Substitutions in a minibinder against phosphoglucomutase

The target is phosphoglucomutase from a bioreactor metagenome.

Target sequence: MLAAEACIAYGERGMTLADALEEIYETYGYFSESVKSYTLEGKEGMEQIAGCMQKLRMAPPEAFAAILVDEYEDYLSGERTHRGGEKSALALPKNDTLRWLLADESWIVIRPSGTEPKLKLYIGARAKTKAELDATLRQLMQDVDARLKGYLA

Starting binder sequence: MLTEKAKELFEILKAGEPTTPDEFMLGTQTISQLARKKYSEKEIDAFRSYAMEKVDELEKEEAQ

All structures and outcomes here are computed predictions, not measurements, and real binding may differ.

Does the variant with binder substitutions Gln29 to Phe, Ser49 to His and Met52 to His hold onto the target as well as the starting design?

Result: No, it is predicted to hold less well, so the starting design remains the incumbent. On binder helix 2, Phe29 still lies against target Trp107 and Val109 but loses glutamine's hydrogen bond to Arg99. On helix 3, His49 keeps contact with target Pro93 and His52 reaches Tyr75. Their separate effects are unresolved.

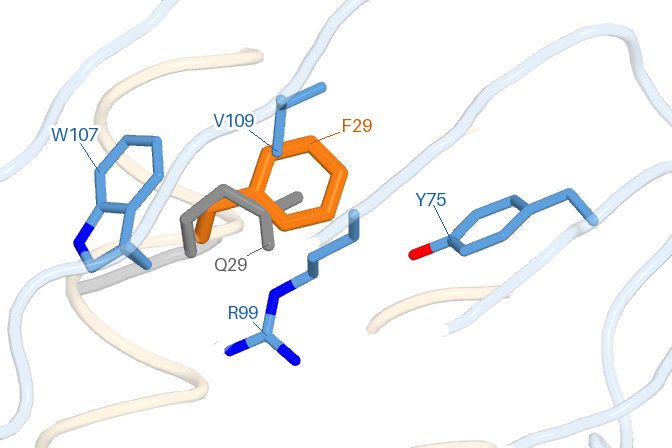
Gln29 to Phe, with the old side chain gray, the new one orange, and target Arg99, Trp107 and Val109 blue. These views use one predicted model apiece and draw its polar contacts as dashes; the discussion ignores those that don't recur across predictions.

Would the Gln33 to Arg variant be a stronger or a weaker candidate for binding?

Result: Weaker, the prediction suggests. Binder Gln33, on helix 2, only grazes the target. Arginine reaches target Phe31 but sits near the positive Arg126, while neighboring binder residues lose contact with target Ala4 and Glu5. These costs may outweigh the new packing.

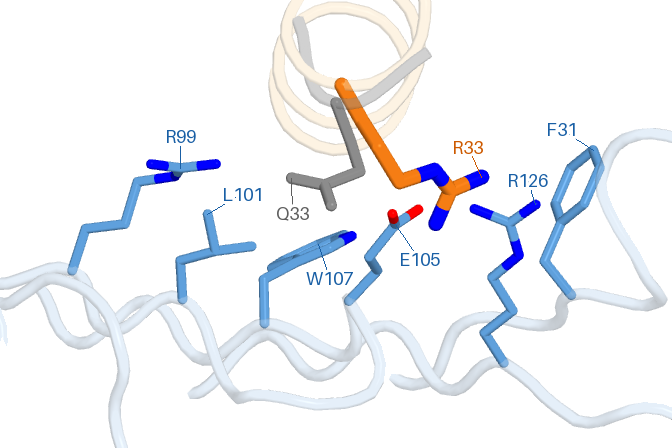
Gln33 to Arg, with target Phe31, Glu105 and Arg126.

Should Met25 to Trp be avoided?

Result: Yes, predicted binding drops sharply. This helix 2 position keeps its contacts with target Arg111 and Tyr122 and adds Thr97 and Val109, but binder Asp56 loses its salt bridge to Arg111. The bulky ring may disturb that arginine.

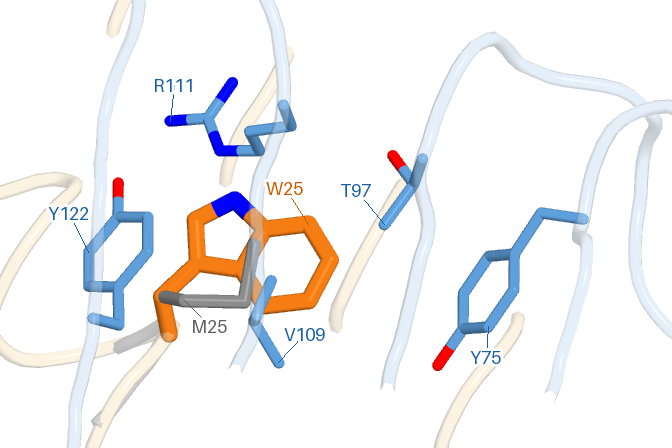
Met25 to Trp, with target Thr97, Val109, Arg111 and Tyr122.

Does Glu41 to Arg leave the binder's affinity unchanged?

Result: No, predicted affinity increases, and this variant becomes the incumbent. On helix 3, Glu41 forms a salt bridge with target Arg80. Arginine pairs with target Glu71 instead, while still resting against Arg80 despite their like charges. Glu71 may be the better-placed partner.

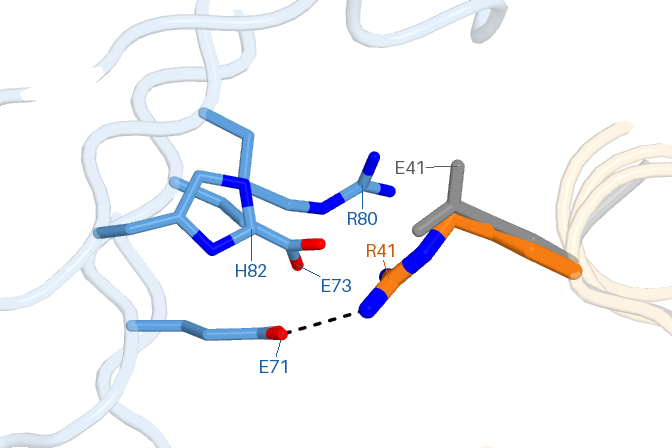
Glu41 to Arg, with target Glu71 and Arg80.

With Glu17 to Gly, Gln29 to Tyr and Leu34 to Ala, does the binder hold on as well as before?

Result: No, its modelled hold is weaker, and its pose shifts. Tyr29 hydrogen bonds to target Tyr75 instead of Arg99. On helix 2, the short Ala34 gives up leucine's packing against target Glu5 and Tyr28. Either change could matter, whereas binder loop position 17 has no steady contact before or after.

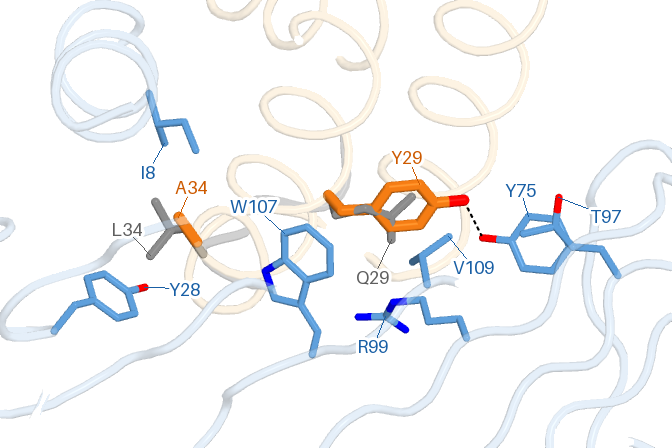
Gln29 to Tyr and Leu34 to Ala, with target Tyr28, Tyr75 and Arg99.

Would Asp22 to Trp, Met25 to Tyr and Arg48 to His make a stronger or a weaker candidate?

Result: Far weaker, by prediction. The variant cannot be placed reliably, so its contacts are unknown. In the incumbent, Asp22 on helix 2 pairs with target Lys120 and hydrogen bonds to Tyr122, while Arg48 on helix 3 does likewise with target Glu73 and Tyr75. Replacing both charged residues while enlarging binder Met25 plausibly unseats both helices.

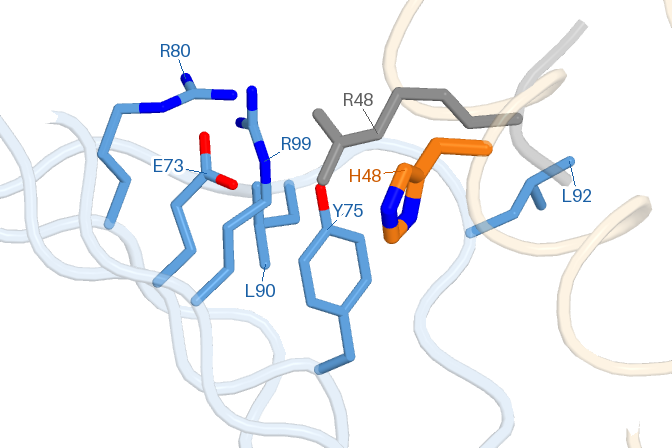
Arg48 to His, with target Glu73 and Tyr75.

Should the combination of Asp22 to Ser, Gln33 to Asp and Leu34 to Ala be avoided?

Result: Yes, computed binding falls steeply. The binder moves, and Ser22 offers target Lys120 only a hydrogen bond, losing the salt bridge and the link to Tyr122. Binder Ala34 meets target Tyr25 instead of Glu5 and Tyr28. A new salt bridge from Asp33 to target Arg99 apparently cannot compensate.

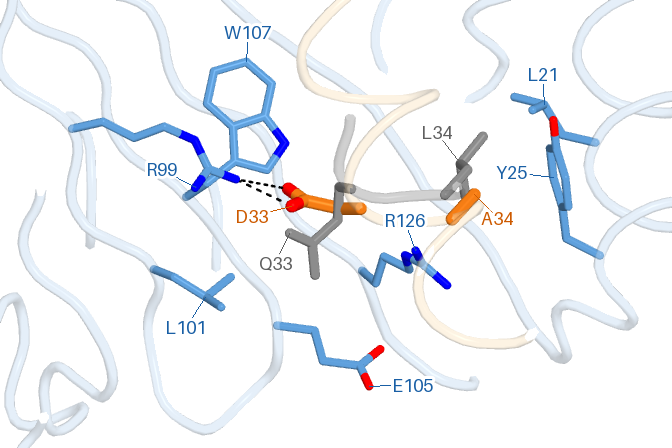
Gln33 to Asp and Leu34 to Ala, with target Tyr25 and Arg99.

Do Ile31 to Val, Gln33 to Arg and Met52 to Phe leave affinity unchanged?

Result: No, predicted affinity rises, and all three join Arg41 in the new incumbent. Where Met52 only brushes the target, Phe52 lies against Tyr75, Asn95 and Thr97, with a backbone hydrogen bond to Asn95. Binder Arg33 meets target Phe31, and binder Arg36 gains a salt bridge to Glu105. Binder position 31, on helix 2, has no steady contact either way. The ring's broader packing is a plausible cause, but it is not tested alone.

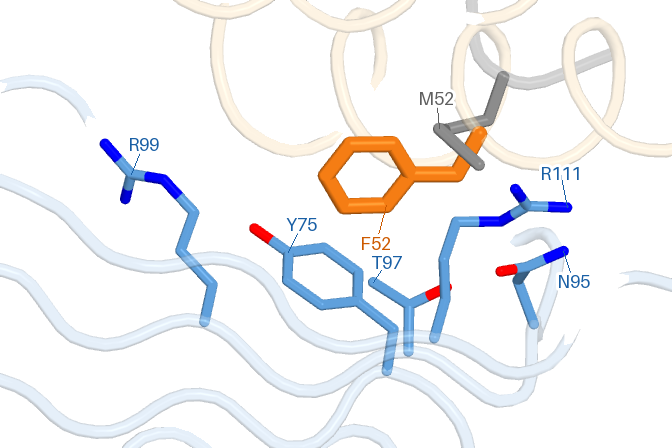
Met52 to Phe, with target Tyr75, Asn95 and Thr97.

Does the variant with Gln29 to Phe, Thr30 to Ser and Arg48 to Asn hold on as well as the incumbent?

Result: No, it is expected to hold less well. Binder Ser30 keeps the hydrogen bond to target Glu33, and Asn48 keeps the one to Tyr75. However, neutral asparagine loses the salt bridge to target Glu73, and Phe29 loses the hydrogen bond to target Arg99. Both losses may contribute.

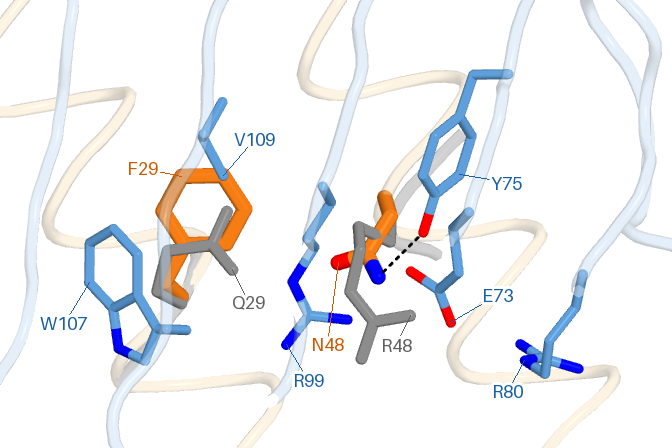
Arg48 to Asn and Gln29 to Phe, with target Glu73, Tyr75 and Arg99.

Would Thr30 to Ser alone make a stronger or a weaker candidate?

Result: Neither; it is predicted to be about equivalent, and the incumbent stays. Binder Thr30, on helix 2, hydrogen bonds to target Glu33, which serine here only skims. That bond seems to contribute little.

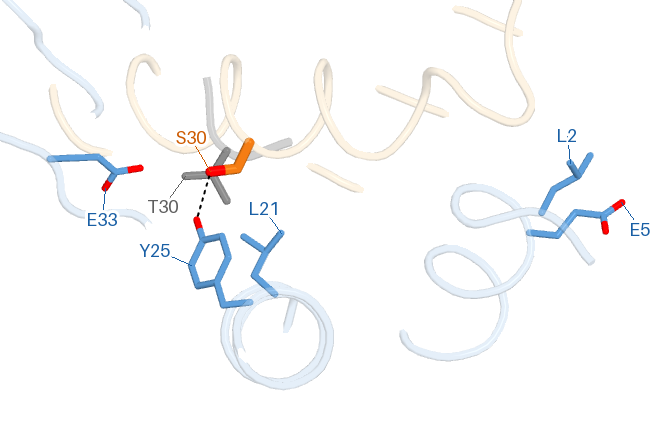
Thr30 to Ser, with target Glu5 and Glu33.

Should Gln29 to Phe on its own be avoided?

Result: Yes, modelled binding drops greatly. The ring touches target Trp107, Val109 and Tyr122 but sacrifices the hydrogen bond to Arg99. Binder Leu26 also loses contact with target Trp107, as in the earlier variants with a ring at position 29. Glutamine probably suits this site because it satisfies a polar partner without crowding its neighbors.

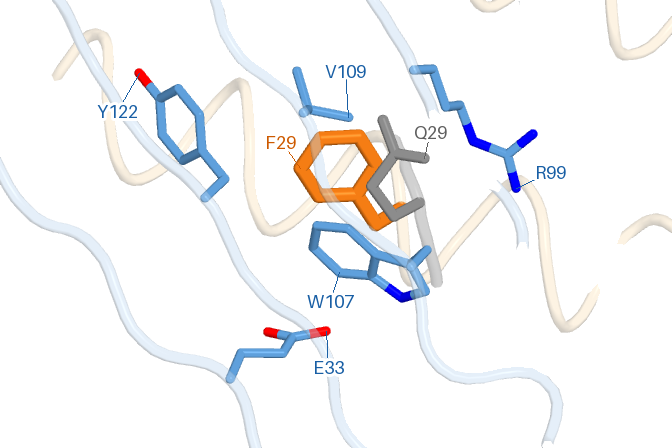
Gln29 to Phe, with target Arg99, Trp107, Val109 and Tyr122.

Do Arg41 to Tyr, Phe52 to Met and Glu53 to Ala leave affinity intact?

Result: No, predicted affinity falls markedly. With these helix 3 substitutions the pose shifts, and Tyr41 replaces the salt bridge to target Glu71 with a hydrogen bond. Met52 touches target Arg111 instead of Tyr75, Asn95 and Thr97, and Ala53 no longer reaches target Pro93. The lost charge pair and ring packing are likely contributors.

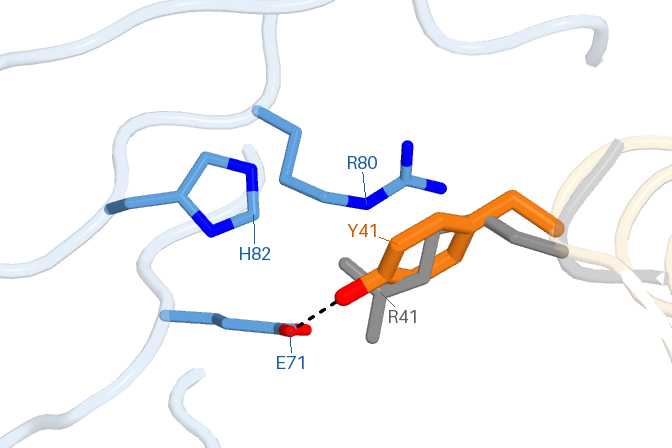
Arg41 to Tyr, with target Glu71, Arg80 and His82.

Does the Glu53 to Leu variant hold onto the target as well as before?

Result: Yes, about as well in the prediction, so the incumbent is retained. Both side chains rest against target Pro93, suggesting that this contact needs no charge. Binder Tyr50 gains contact with that proline, while binder Asp56 loses a hydrogen bond to target Asn95.

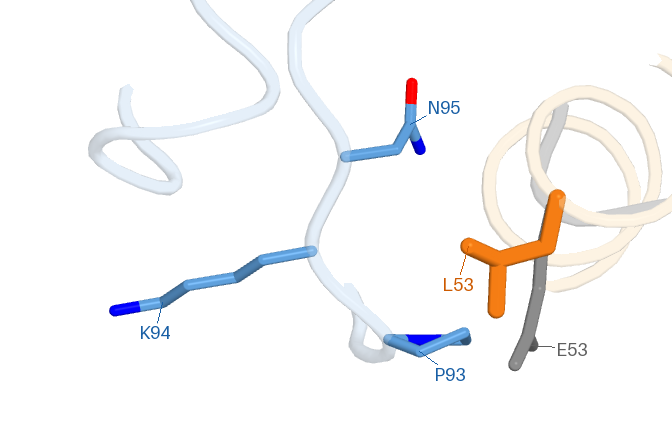
Glu53 to Leu, with target Pro93 and Asn95.

Would Gln29 to Phe, Ser49 to Thr and Glu53 to Lys make a stronger or a weaker candidate?

Result: Much weaker, as modelled. Phe29 again forfeits the hydrogen bond to target Arg99, and binder Leu26 parts from Val35 and Trp107. Thr49 loses serine's hydrogen bond to the backbone of target Ala91, and Lys53 leaves target Pro93. Phe29 is harmful alone, so the other substitutions' share is unclear.

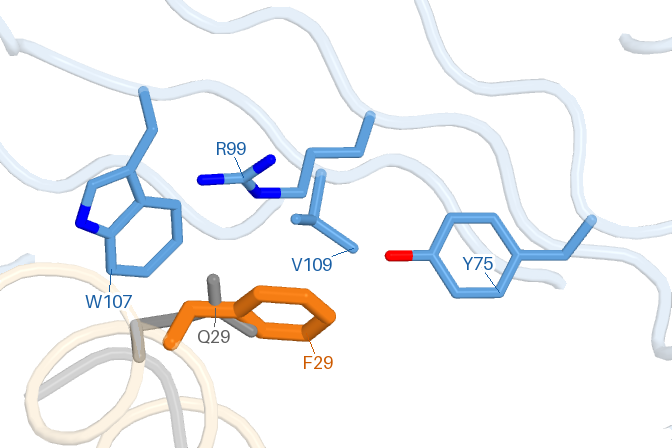
Gln29 to Phe, with target Arg99, Trp107 and Val109.

Should the combination of Leu26 to Asp, Arg36 to Val and Lys42 to Pro be avoided?

Result: Yes, a large drop in binding is predicted. On helix 2, Leu26 nestles against target Glu33, Val35, Trp107 and Tyr122. Aspartate loses the hydrophobic contacts and puts a negative charge beside that glutamate. Val36 cannot keep the salt bridge to target Glu105. Binder position 42 scarcely meets the target either way, though proline might distort helix 3.

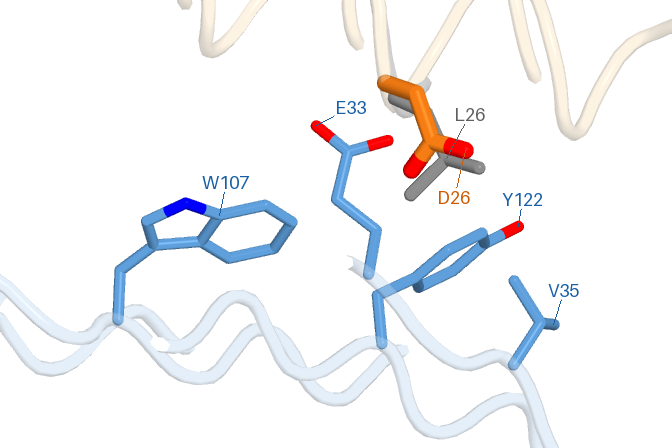
Leu26 to Asp, with target Glu33, Val35, Trp107 and Tyr122.

Do Arg41 to Asp, Asp45 to Met and Phe52 to Gln leave affinity intact?

Result: No, computed affinity drops. In a shifted pose, Asp41 pairs with target Arg80 rather than Glu71. Met45, also on helix 3, trades a salt bridge to target Arg80 for packing against Leu90, Ala91 and Leu92. That hydrophobic gain seems insufficient when Gln52 also gives up the ring's contacts.

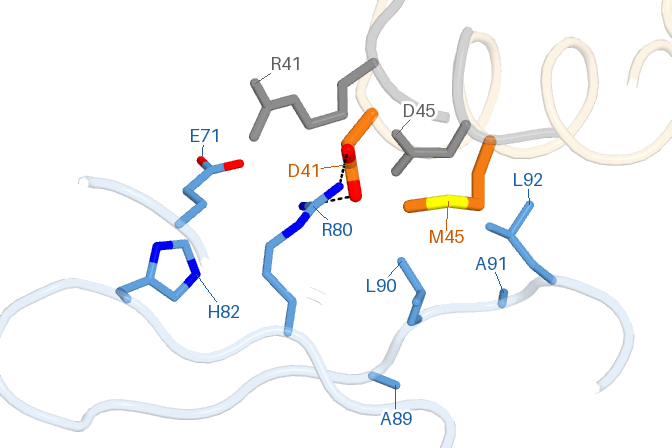
Asp45 to Met and Arg41 to Asp, with target Glu71, Arg80, Leu90 and Leu92.

With Gln29 to Trp, Arg41 to Asn and Phe52 to Ser, does the binder hold on as well as before?

Result: No, its predicted hold is far weaker. No reliable arrangement emerges, so new contacts cannot explain the outcome. The substitutions remove side chains that engage target Arg99, Glu71 and the Tyr75 patch, which may be too much to lose together.

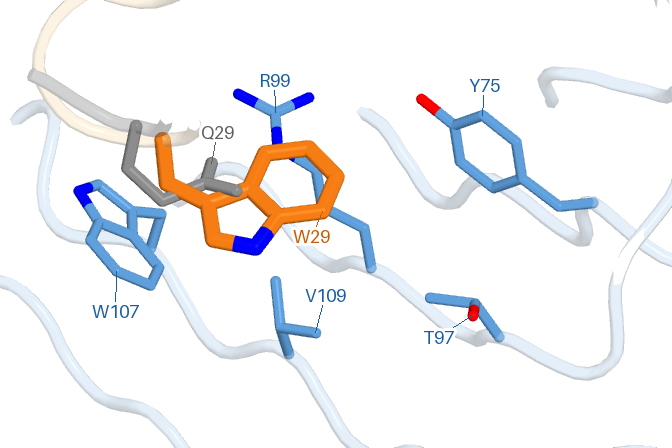
Gln29 to Trp, with target Tyr75, Arg99 and Trp107.

Would Gly16 to Asn, Arg41 to Asn and Arg48 to Lys make a stronger or a weaker candidate?

Result: Weaker, according to the prediction. Lys48 preserves the bonds to target Glu73 and Tyr75, though not the packing against Arg99. Binder position 16, on helix 1, has little contact either way. Asn41 disengages from the target, making the lost Glu71 salt bridge a reasonable suspect.

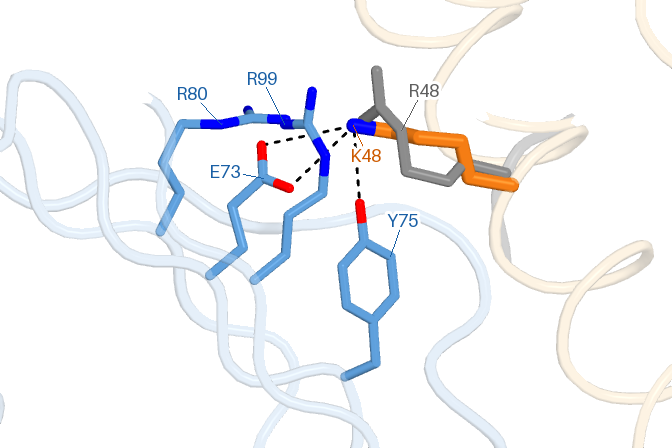
Arg48 to Lys, with target Glu73, Tyr75 and Arg99.

The best design overall carries Ile31 to Val, Gln33 to Arg, Glu41 to Arg and Met52 to Phe. It is predicted to be a far better candidate than the start, with a confidently modelled interface.

Final binder sequence: MLTEKAKELFEILKAGEPTTPDEFMLGTQTVSRLARKKYSRKEIDAFRSYAFEKVDELEKEEAQ

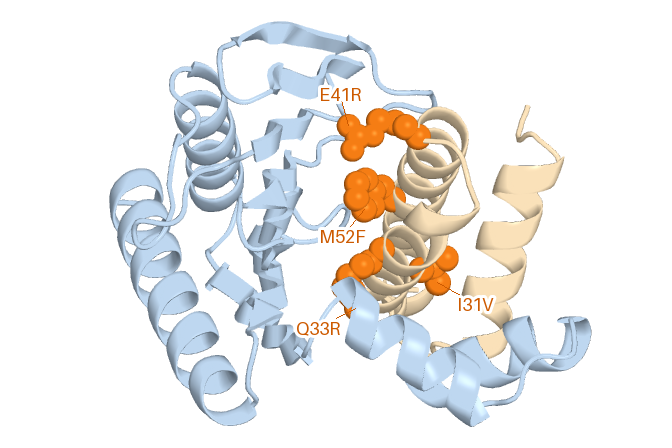
The final complex, with the target pale blue, the binder pale orange and the substituted side chains as orange spheres.

The predictions favor an interface carried by binder helices 2 and 3. On helix 2, they favor an acidic residue at 22 for target Lys120, methionine rather than tryptophan at 25, a hydrophobic leucine at 26 for target Val35 and Trp107, and a hydrogen-bonding glutamine at 29 for target Arg99. On helix 3, they favor arginine at 41 for target Glu71, a positive residue at 48 for target Glu73, and an aromatic ring at 52 against target Tyr75, Asn95 and Thr97. Of these, only positions 25, 29 and 41 are tested singly; the rest are inferred from combinations.

Binder positions 30 and 53 tolerate serine and leucine, respectively. The predictions argue against aromatic rings at 29 and, less directly, against a negative charge at 26 or shortening binder Leu34. Extra packing tends not to pay when it displaces a well-placed polar contact.